Researcher: The target is hemerythrin from Desulfovibrio.

Target sequence: MPLLDWNEQLTLGHDEIDSQHQMLVDMINDLHEQLQGGHERQGLTDAIQGLKAYADYHFAEEERLMLRHGFPELETHRLAHLEFQEQVEAFTAAILREQYQETSLKVLAFLTGWLNRHIQRDDRIFVEFAIRH

Starting binder: DEEDEEDEVEELEAEMEKKIMMMPKKMIKQIIAAIKDMGGGDEEDDEILDLIDKDMLDLKELDQVLMPLWRRLRRIRRRRQ

Backbone model:
């Protein structure tokens, strides 16, 4: 049973951004399912590997779109993206210290909280700006 | 000469797009390799790799390929567990 369902409340109306956010939901649900199955080490390893690749790709594309549209809060978004990347690096270091179950729960809580704040507030402001400009 | 700020901007935008496109290409290659290691690869996967090597997919097309591949890898891993 998935932790999060992709739904209308997460949809911003921008095909590329929505598709990338759907990938984040899939990563969260995959980690949750692996934890329920007792596969903490593999689940966390998969999630962190995916998060590193996703963060670089998704953030670079968002920033490119924001630059193309002349979004005035681009630098604020870049700072938020750097903070996310730093947190993912911190989780990577925690994995090397072997606390897989605790780290996995922290990753889940972080991703869920970040999803609600960043996607539903910050990216929605950009999509609304892009529609008007 | 004709070179001016427009040429510098074009070069910058091309370099940004090249970096951005490398990321999903790398992810796609890694996902297909993992699927093949678990015996789940198919002919379409090899066609995707060939298109990537020939620079025949744009960024939107790379996005459209990436998510279904990741979902397939997730399903295969579950069956082997």
């Amino acid at each position: 049973m998935p932790l999060l369902d992709w739904n209308e409340q997460l949809t911003l109306g921008h095909d590329e951004i929505d598709s990338q956010h759907q990938m984040l939901v899939d990563m969260i649900n995959d980690l949750h399912e692996q934890l329920q199955g007792g596969h903490e080490r593999q689940g966390l390893t998969d999630a962190i590997q995916g998060l590193k690749a996703y963060a670089d790709y998704h953030f670079a594309e968002e920033e490119r779109l924001m630059l193309r549209h002349g979004f005035p809060e681009l630098e604020t978004h870049r700072l938020a993206h750097l903070e996310f990347q730093e947190q993912v690096e911190a989780f990577t270091a925690a994995i090397l210290r072997e606390q897989y179950q605790e780290t996995s729960l922290k990753v889940l809580a972080f991703l869920t909280g970040w999803l609600n704040r960043h996607i539903q507030r910050d990216d929605r402001i950009f999509v609304e700006f892009a529609i008007r400009h | 000469d004709e070179e001016d700020e427009e040429d510098e901007v074009e070069e910058l935008e091309a370099e940004m797009e090249k970096k951005i496109m490398m990321m999903p290409k790398k992810m796609i290659k890694q996902i297909i390799a993992a699927i093949k290691d678990m015996g789940g690869g198919d002919e379409e996967d090899d066609e995707i790799l060939d298109l990537i090597d020939k620079d025949m997919l744009d960024l939107k097309e790379l996005d459209q390929v990436l998510m279904p591949l990741w979902r397939r890898l997730r399903r295969i891993r579950r069956r082997r567990q």

All structures and outcomes here are computed predictions, untested by experiment.

The first mutant is L73F. The binder's L73, in helix 3, has no steady contact with the target. Is the mutant predicted to bind more strongly or more weakly than the starting design?

Modeller: Far more strongly, so L73F is kept. F73 makes no steady contact either, but the binder's D63 and W70 gain hydrogen bonds to target Q20 and D26, and its M67 now rests against D26. The larger ring may help seat helix 3, though its own contacts don't explain the gain.

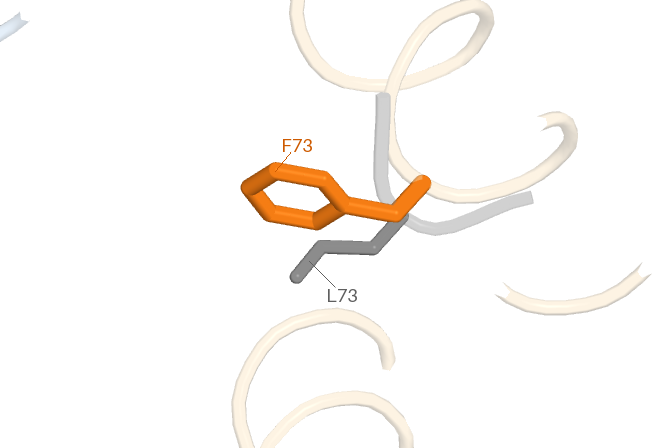
L73F, with no target residue near enough to draw; close-ups show the old side chain in gray, the new in orange and target residues in blue. Each close-up shows one of several predicted models, with close polar atoms joined by dashes; the text follows the consensus of the predictions, so the two can differ.

Researcher: In helix 1, the binder's E13 forms salt bridges with target R64 and R68. In helix 3, its L59 lies against target Y57. Is E13D+L59I a good or bad idea for binding?

Modeller: A good idea: predicted affinity rises, and both mutations carry forward. D13 keeps both salt bridges with a shorter side chain, while I59 shifts to target E16 and E61. A closer fit is plausible, but this mutant can't tell us which change is responsible.

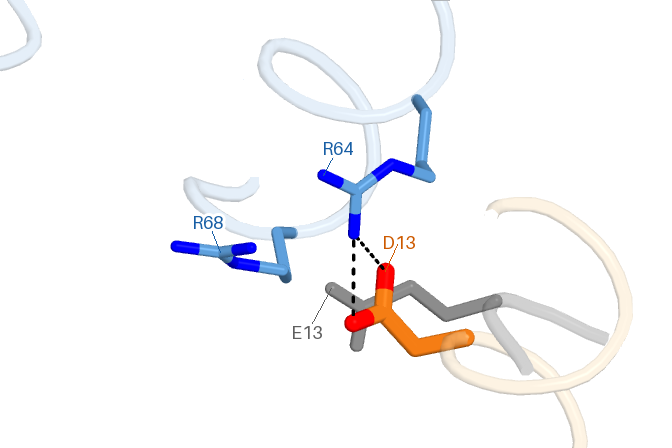
E13D with target R64 and R68.

Researcher: The binder's L66, in helix 3, touches target M23 and Y54. Assume L66Y is introduced. Is binding predicted to drop?

Modeller: Yes, sharply, so L66 stays. The model can no longer place the binder with confidence, leaving no contacts to interpret. A rigid ring with a polar tip probably fits poorly in this hydrophobic spot.

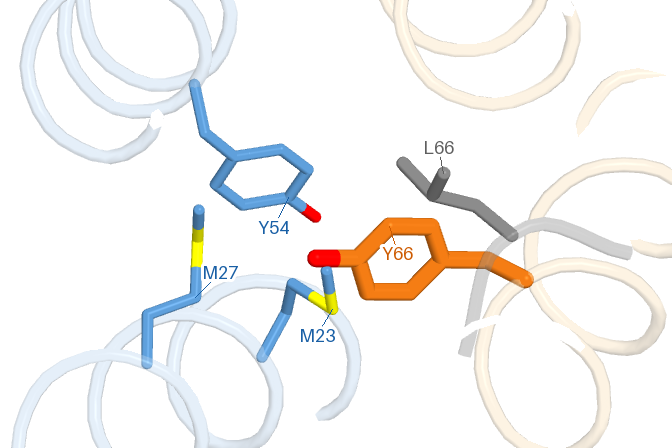
L66Y laid onto the earlier design's pose, with target M23, M27 and Y54.

Researcher: The binder's I20, in helix 1, contacts target Y57, A60, E61 and R64. Its R74, in helix 3, pairs with target D26, D30 and E33 and hydrogen-bonds to the D26 backbone. Would binding be better or worse after I20V+R74K?

Modeller: Neither; it is predicted to be similar, and the pair isn't adopted. V20 loses only R64. K74 still touches D30 but keeps just the D26 salt bridge. Retaining a hydrophobic side chain at 20 and a positive charge at 74 seems to be enough.

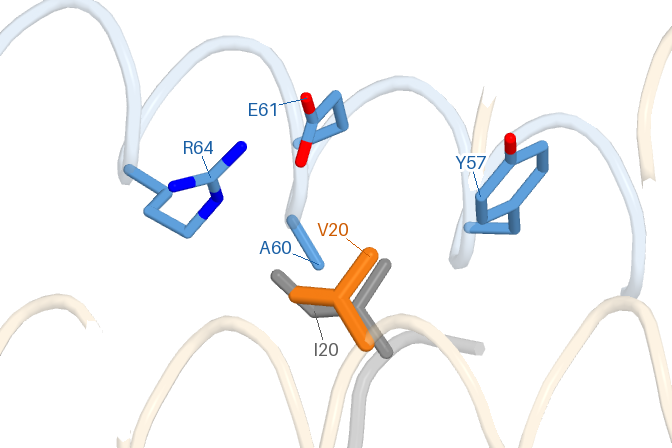
I20V with target Y57, A60, E61 and R64.

Researcher: Take the same I20, lying across target Y57, A60, E61 and R64. Can I order I20T without worrying about losing binding?

Modeller: No, predicted binding falls steeply, so I20 remains. No reliable binding position emerges. Threonine is shaped much like the tolerated valine, with a hydroxyl in place of a methyl, so the likely cost is burying a polar group without a partner.

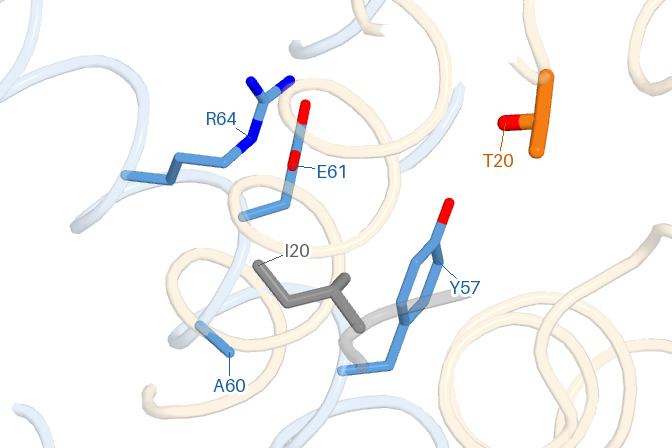
I20T laid onto the earlier design's pose, with target Y57, A60, E61 and R64.

Researcher: The binder's P24, in helix 1, sits against target Y57. Is P24I a stronger or weaker binder than the best design so far?

Modeller: Stronger in the prediction, and it becomes the best design so far. I24 still touches Y57. Further along the helix, the binder's V9 reaches target L67, and D13 gains a backbone hydrogen bond with target R64 while losing its R68 salt bridge. Proline lacks the backbone NH that a helix uses for hydrogen bonding, so isoleucine may steady helix 1 while keeping a nonpolar surface against the tyrosine.

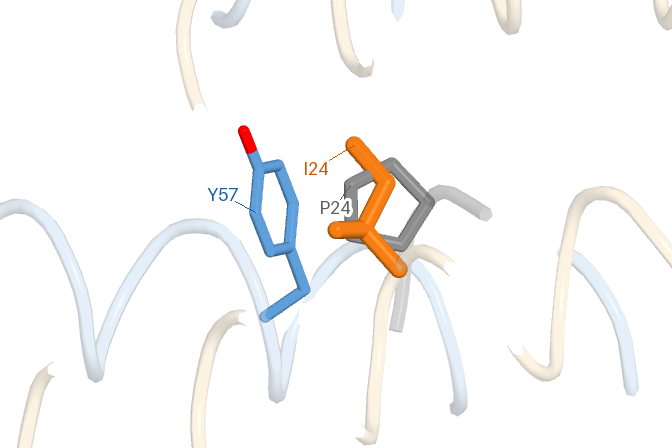
P24I with target Y57.

Researcher: The binder's I59 now leans on target Y57. Going back with I59L: good idea or bad?

Modeller: Neither, really. Predicted binding holds steady, and I59 stays. Leucine touches Y57 too, so either shape appears to serve. That hints that E13D mattered more in the earlier pair, although P24I has since changed the setting.

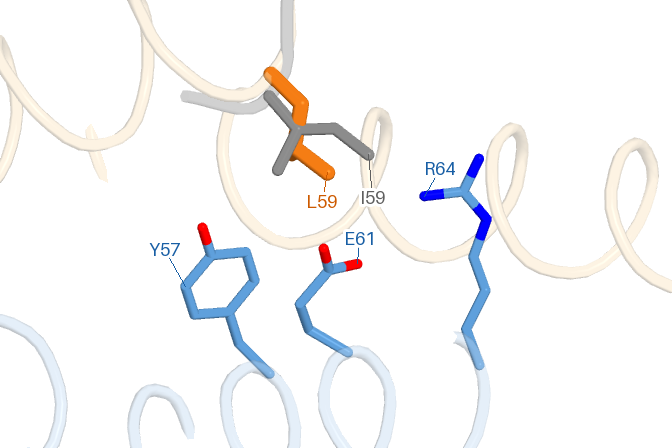
I59L with target Y57, E61 and R64.

Researcher: The binder's I24 also rests on target Y57. Assume I24F is introduced. Is binding predicted to drop?

Modeller: Yes, so I24 is retained. F24 still meets Y57, and its ring may be too bulky to sit well there. The hydrogen bond from binder D63 to target Q20 disappears, but it also does with the harmless I59L, so that is a poor explanation.

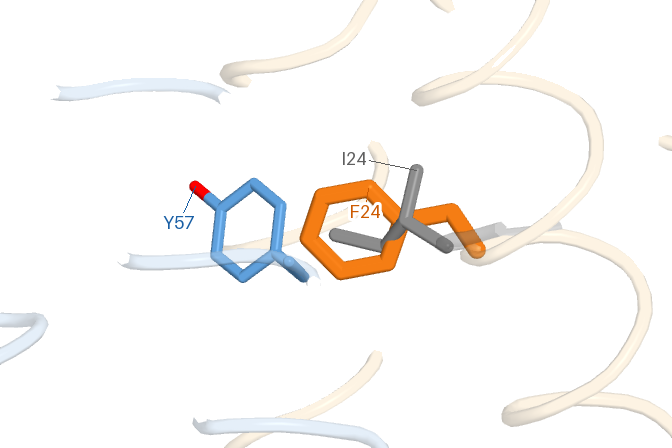
I24F with target Y57.

Researcher: The binder's D63, in helix 3, hydrogen-bonds to target Q20 and Y54 and touches Y57. Would binding be better or worse after D63S?

Modeller: Much worse, by the prediction, so D63 stays. The model finds no dependable arrangement for the complex. Serine is probably too short to reach the Y54 hydroxyl and fill the space beside Y57.

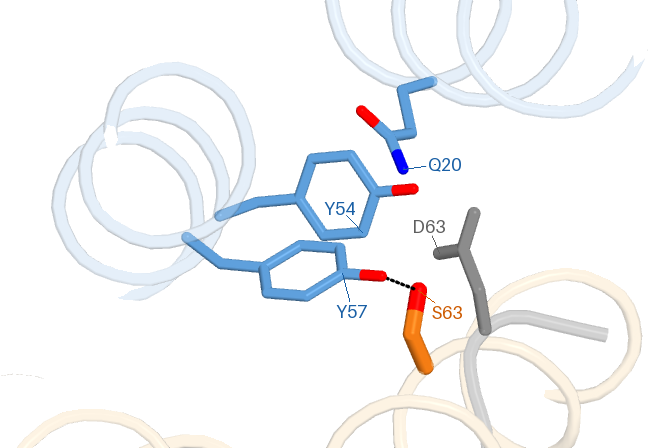
D63S laid onto the earlier design's pose, with target Q20, Y54 and Y57.

Researcher: The binder's K60, in helix 3, forms a salt bridge with target E16. Can I order K60Q without losing binding?

Modeller: Yes, binding is expected to hold, though with no gain the mutation isn't kept. Q60 touches E16 without pairing charges. That salt bridge likely adds little, as is common where water competes for the charged groups.

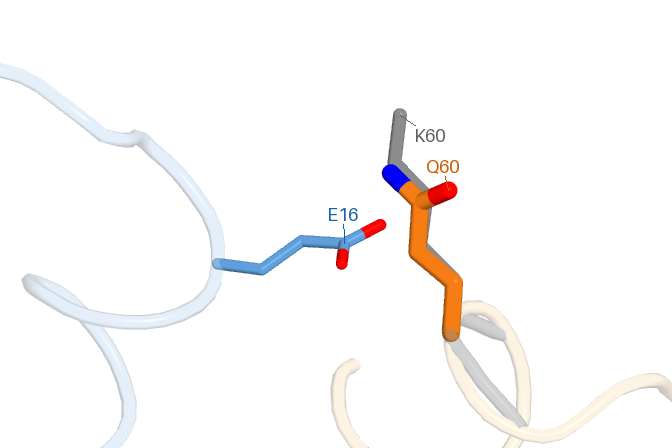
K60Q with target E16.

Researcher: The binder's M23, in helix 1, lies against target D56 and Y57. Is M23R stronger or weaker than the best design so far?

Modeller: It is predicted to be weaker, so the methionine stays. R23 touches D56 without forming a salt bridge and loses Y57, while the arginines of helix 3 trade some acidic partners. Covering the tyrosine seems more useful here than offering a charge to the aspartate.

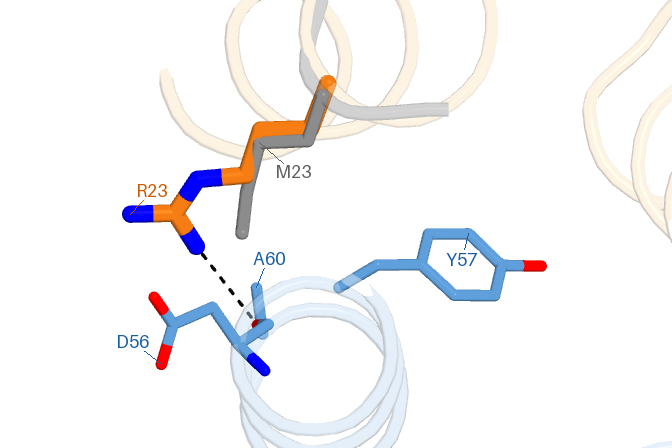
M23R with target D56, Y57 and A60.

Researcher: The binder's M67, in helix 3, contacts target S19, Q20 and M23. Is M67R a good or bad idea?

Modeller: Neither; modelled binding is about the same, and M67 remains. R67 keeps only the contact with target M23. Its carbon chain may stand in for methionine while the charge stays in water.

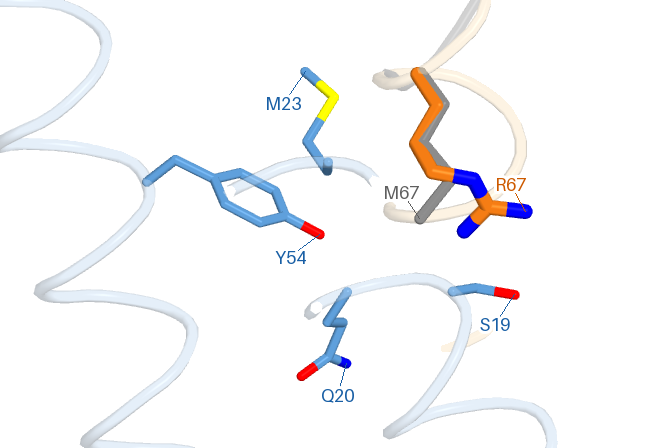
M67R with target S19, Q20, M23 and Y54.

Researcher: The binder's D63 bonds to target Q20 and Y54 beside Y57, and its R71, also in helix 3, pairs with target D26. Assume D63H+R71L is introduced. Is binding predicted to drop?

Modeller: No, it is predicted to stay level, and neither mutation carries forward. H63 keeps the Y54 hydrogen bond and rests against S19, Q20 and Y57, while L71 only grazes D26. Set beside D63S, this suggests that position 63 needs reach and hydrogen bonding more than negative charge. The R71 salt bridge looks dispensable, though one mutation could be offsetting the other.

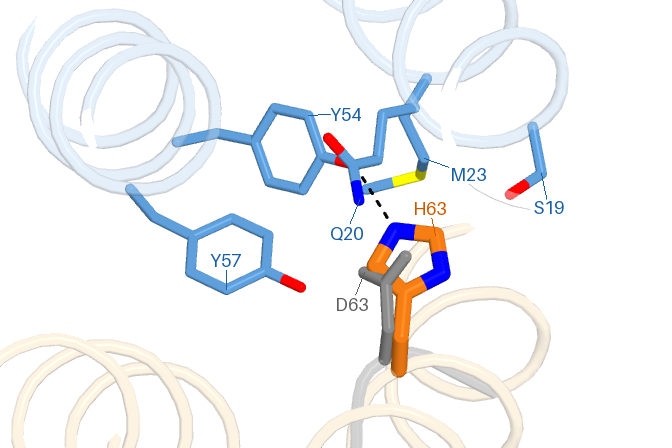
D63H with target S19, Q20, M23, Y54 and Y57.

Researcher: The binder's M27, in helix 1, touches target A53, Y54 and Y57. Its Q81, at the C-terminal tip, hydrogen-bonds to target Q34 and touches H39. Would binding be better or worse after M27V+Q81V?

Modeller: Far worse in the prediction, so both are dropped. V27 no longer reaches Y57, and V81 loses the hydrogen bond and scarcely meets H39. The binder's D63 also comes away from Y57. Poorer coverage of that tyrosine is a plausible cause, but the two mutations can't be separated.

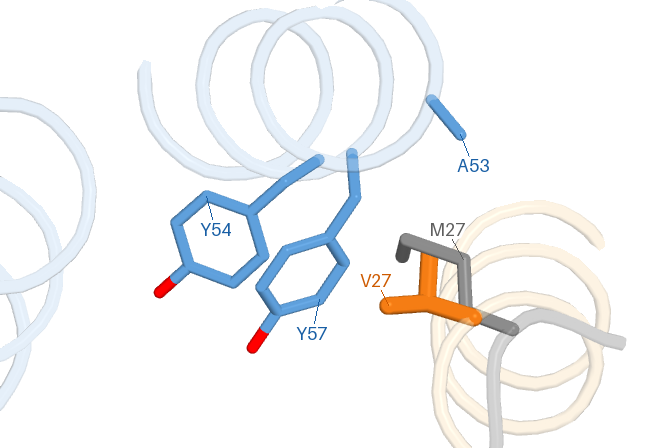
M27V with target A53, Y54 and Y57.

Researcher: The binder's L66 now touches only target Y54. Can I order L66M without losing binding?

Modeller: Yes, predicted binding is essentially unchanged, and L66 stays. M66 reaches target M23 as well as Y54, with no clear benefit. A flexible nonpolar chain can probably adapt to a space that tyrosine can't.

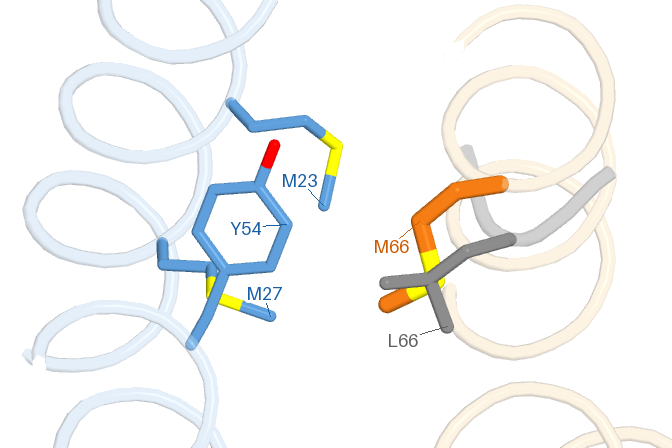
L66M with target M23, M27 and Y54.

Researcher: The binder's D13 touches target R64 and R68, with a salt bridge and a backbone hydrogen bond to R64. Its I24 sits on target Y57. Is D13A+I24L stronger or weaker than the best design so far?

Modeller: Neither; it is predicted to be about on par and isn't adopted. A13 touches only R68, the binder's E17 also loses its R64 salt bridge, and L24 stays on Y57. Those charge pairs appear optional, unless leucine is compensating. It also leaves the earlier gain from E13D+L59I without a clear explanation.

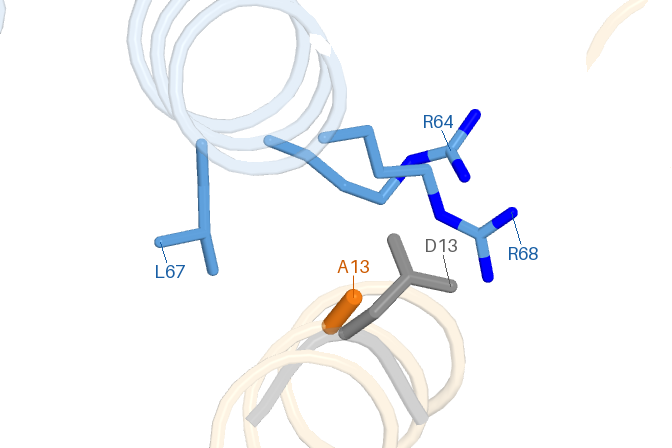
D13A with target R64, L67 and R68.

Researcher: Which design comes out best overall?

Modeller: The one carrying E13D+P24I+L59I+L73F. It is predicted to bind far better than the start, with a confidently modelled interface.

Final binder: DEEDEEDEVEELDAEMEKKIMMMIKKMIKQIIAAIKDMGGGDEEDDEILDLIDKDMLDIKELDQVLMPLWRRFRRIRRRRQ

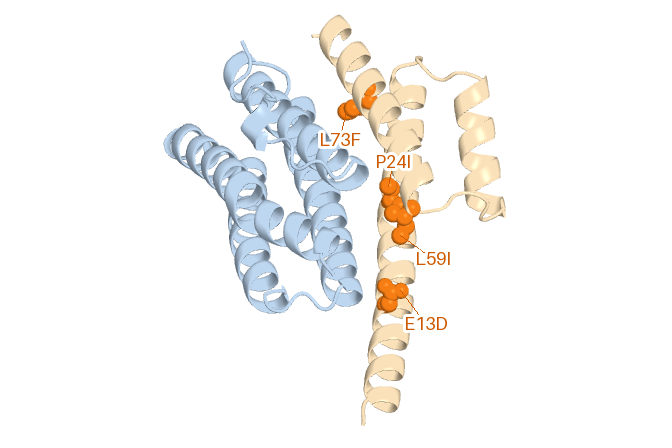
The final complex, with the target pale blue, the binder pale orange and side chains that differ from the start as orange spheres.

Researcher: What does this target want from a binder?

Modeller: The predictions favor two helices covering target Y54 and Y57 with well-fitted, mostly nonpolar side chains. In binder helix 1, that means isoleucine or valine at 20, methionine at 23, isoleucine or leucine at 24, and probably methionine at 27. In helix 3, they favor leucine or methionine at 66, a residue at 63 that can hydrogen-bond to target Y54, and phenylalanine at 73, which touches target D46 in the final model.

The binder's W70 covers target M23, D26, M27 and D30, and its R74, R77 and R78 face target D30 and E33, though of these only 74 is varied. Individual salt bridges from binder positions 13, 60 and 71 seem negotiable, as does the side chain at 67.

The predictions disfavor threonine at 20, arginine at 23, proline or phenylalanine at 24, serine at 63, tyrosine at 66, and valines at 27 and 81 together.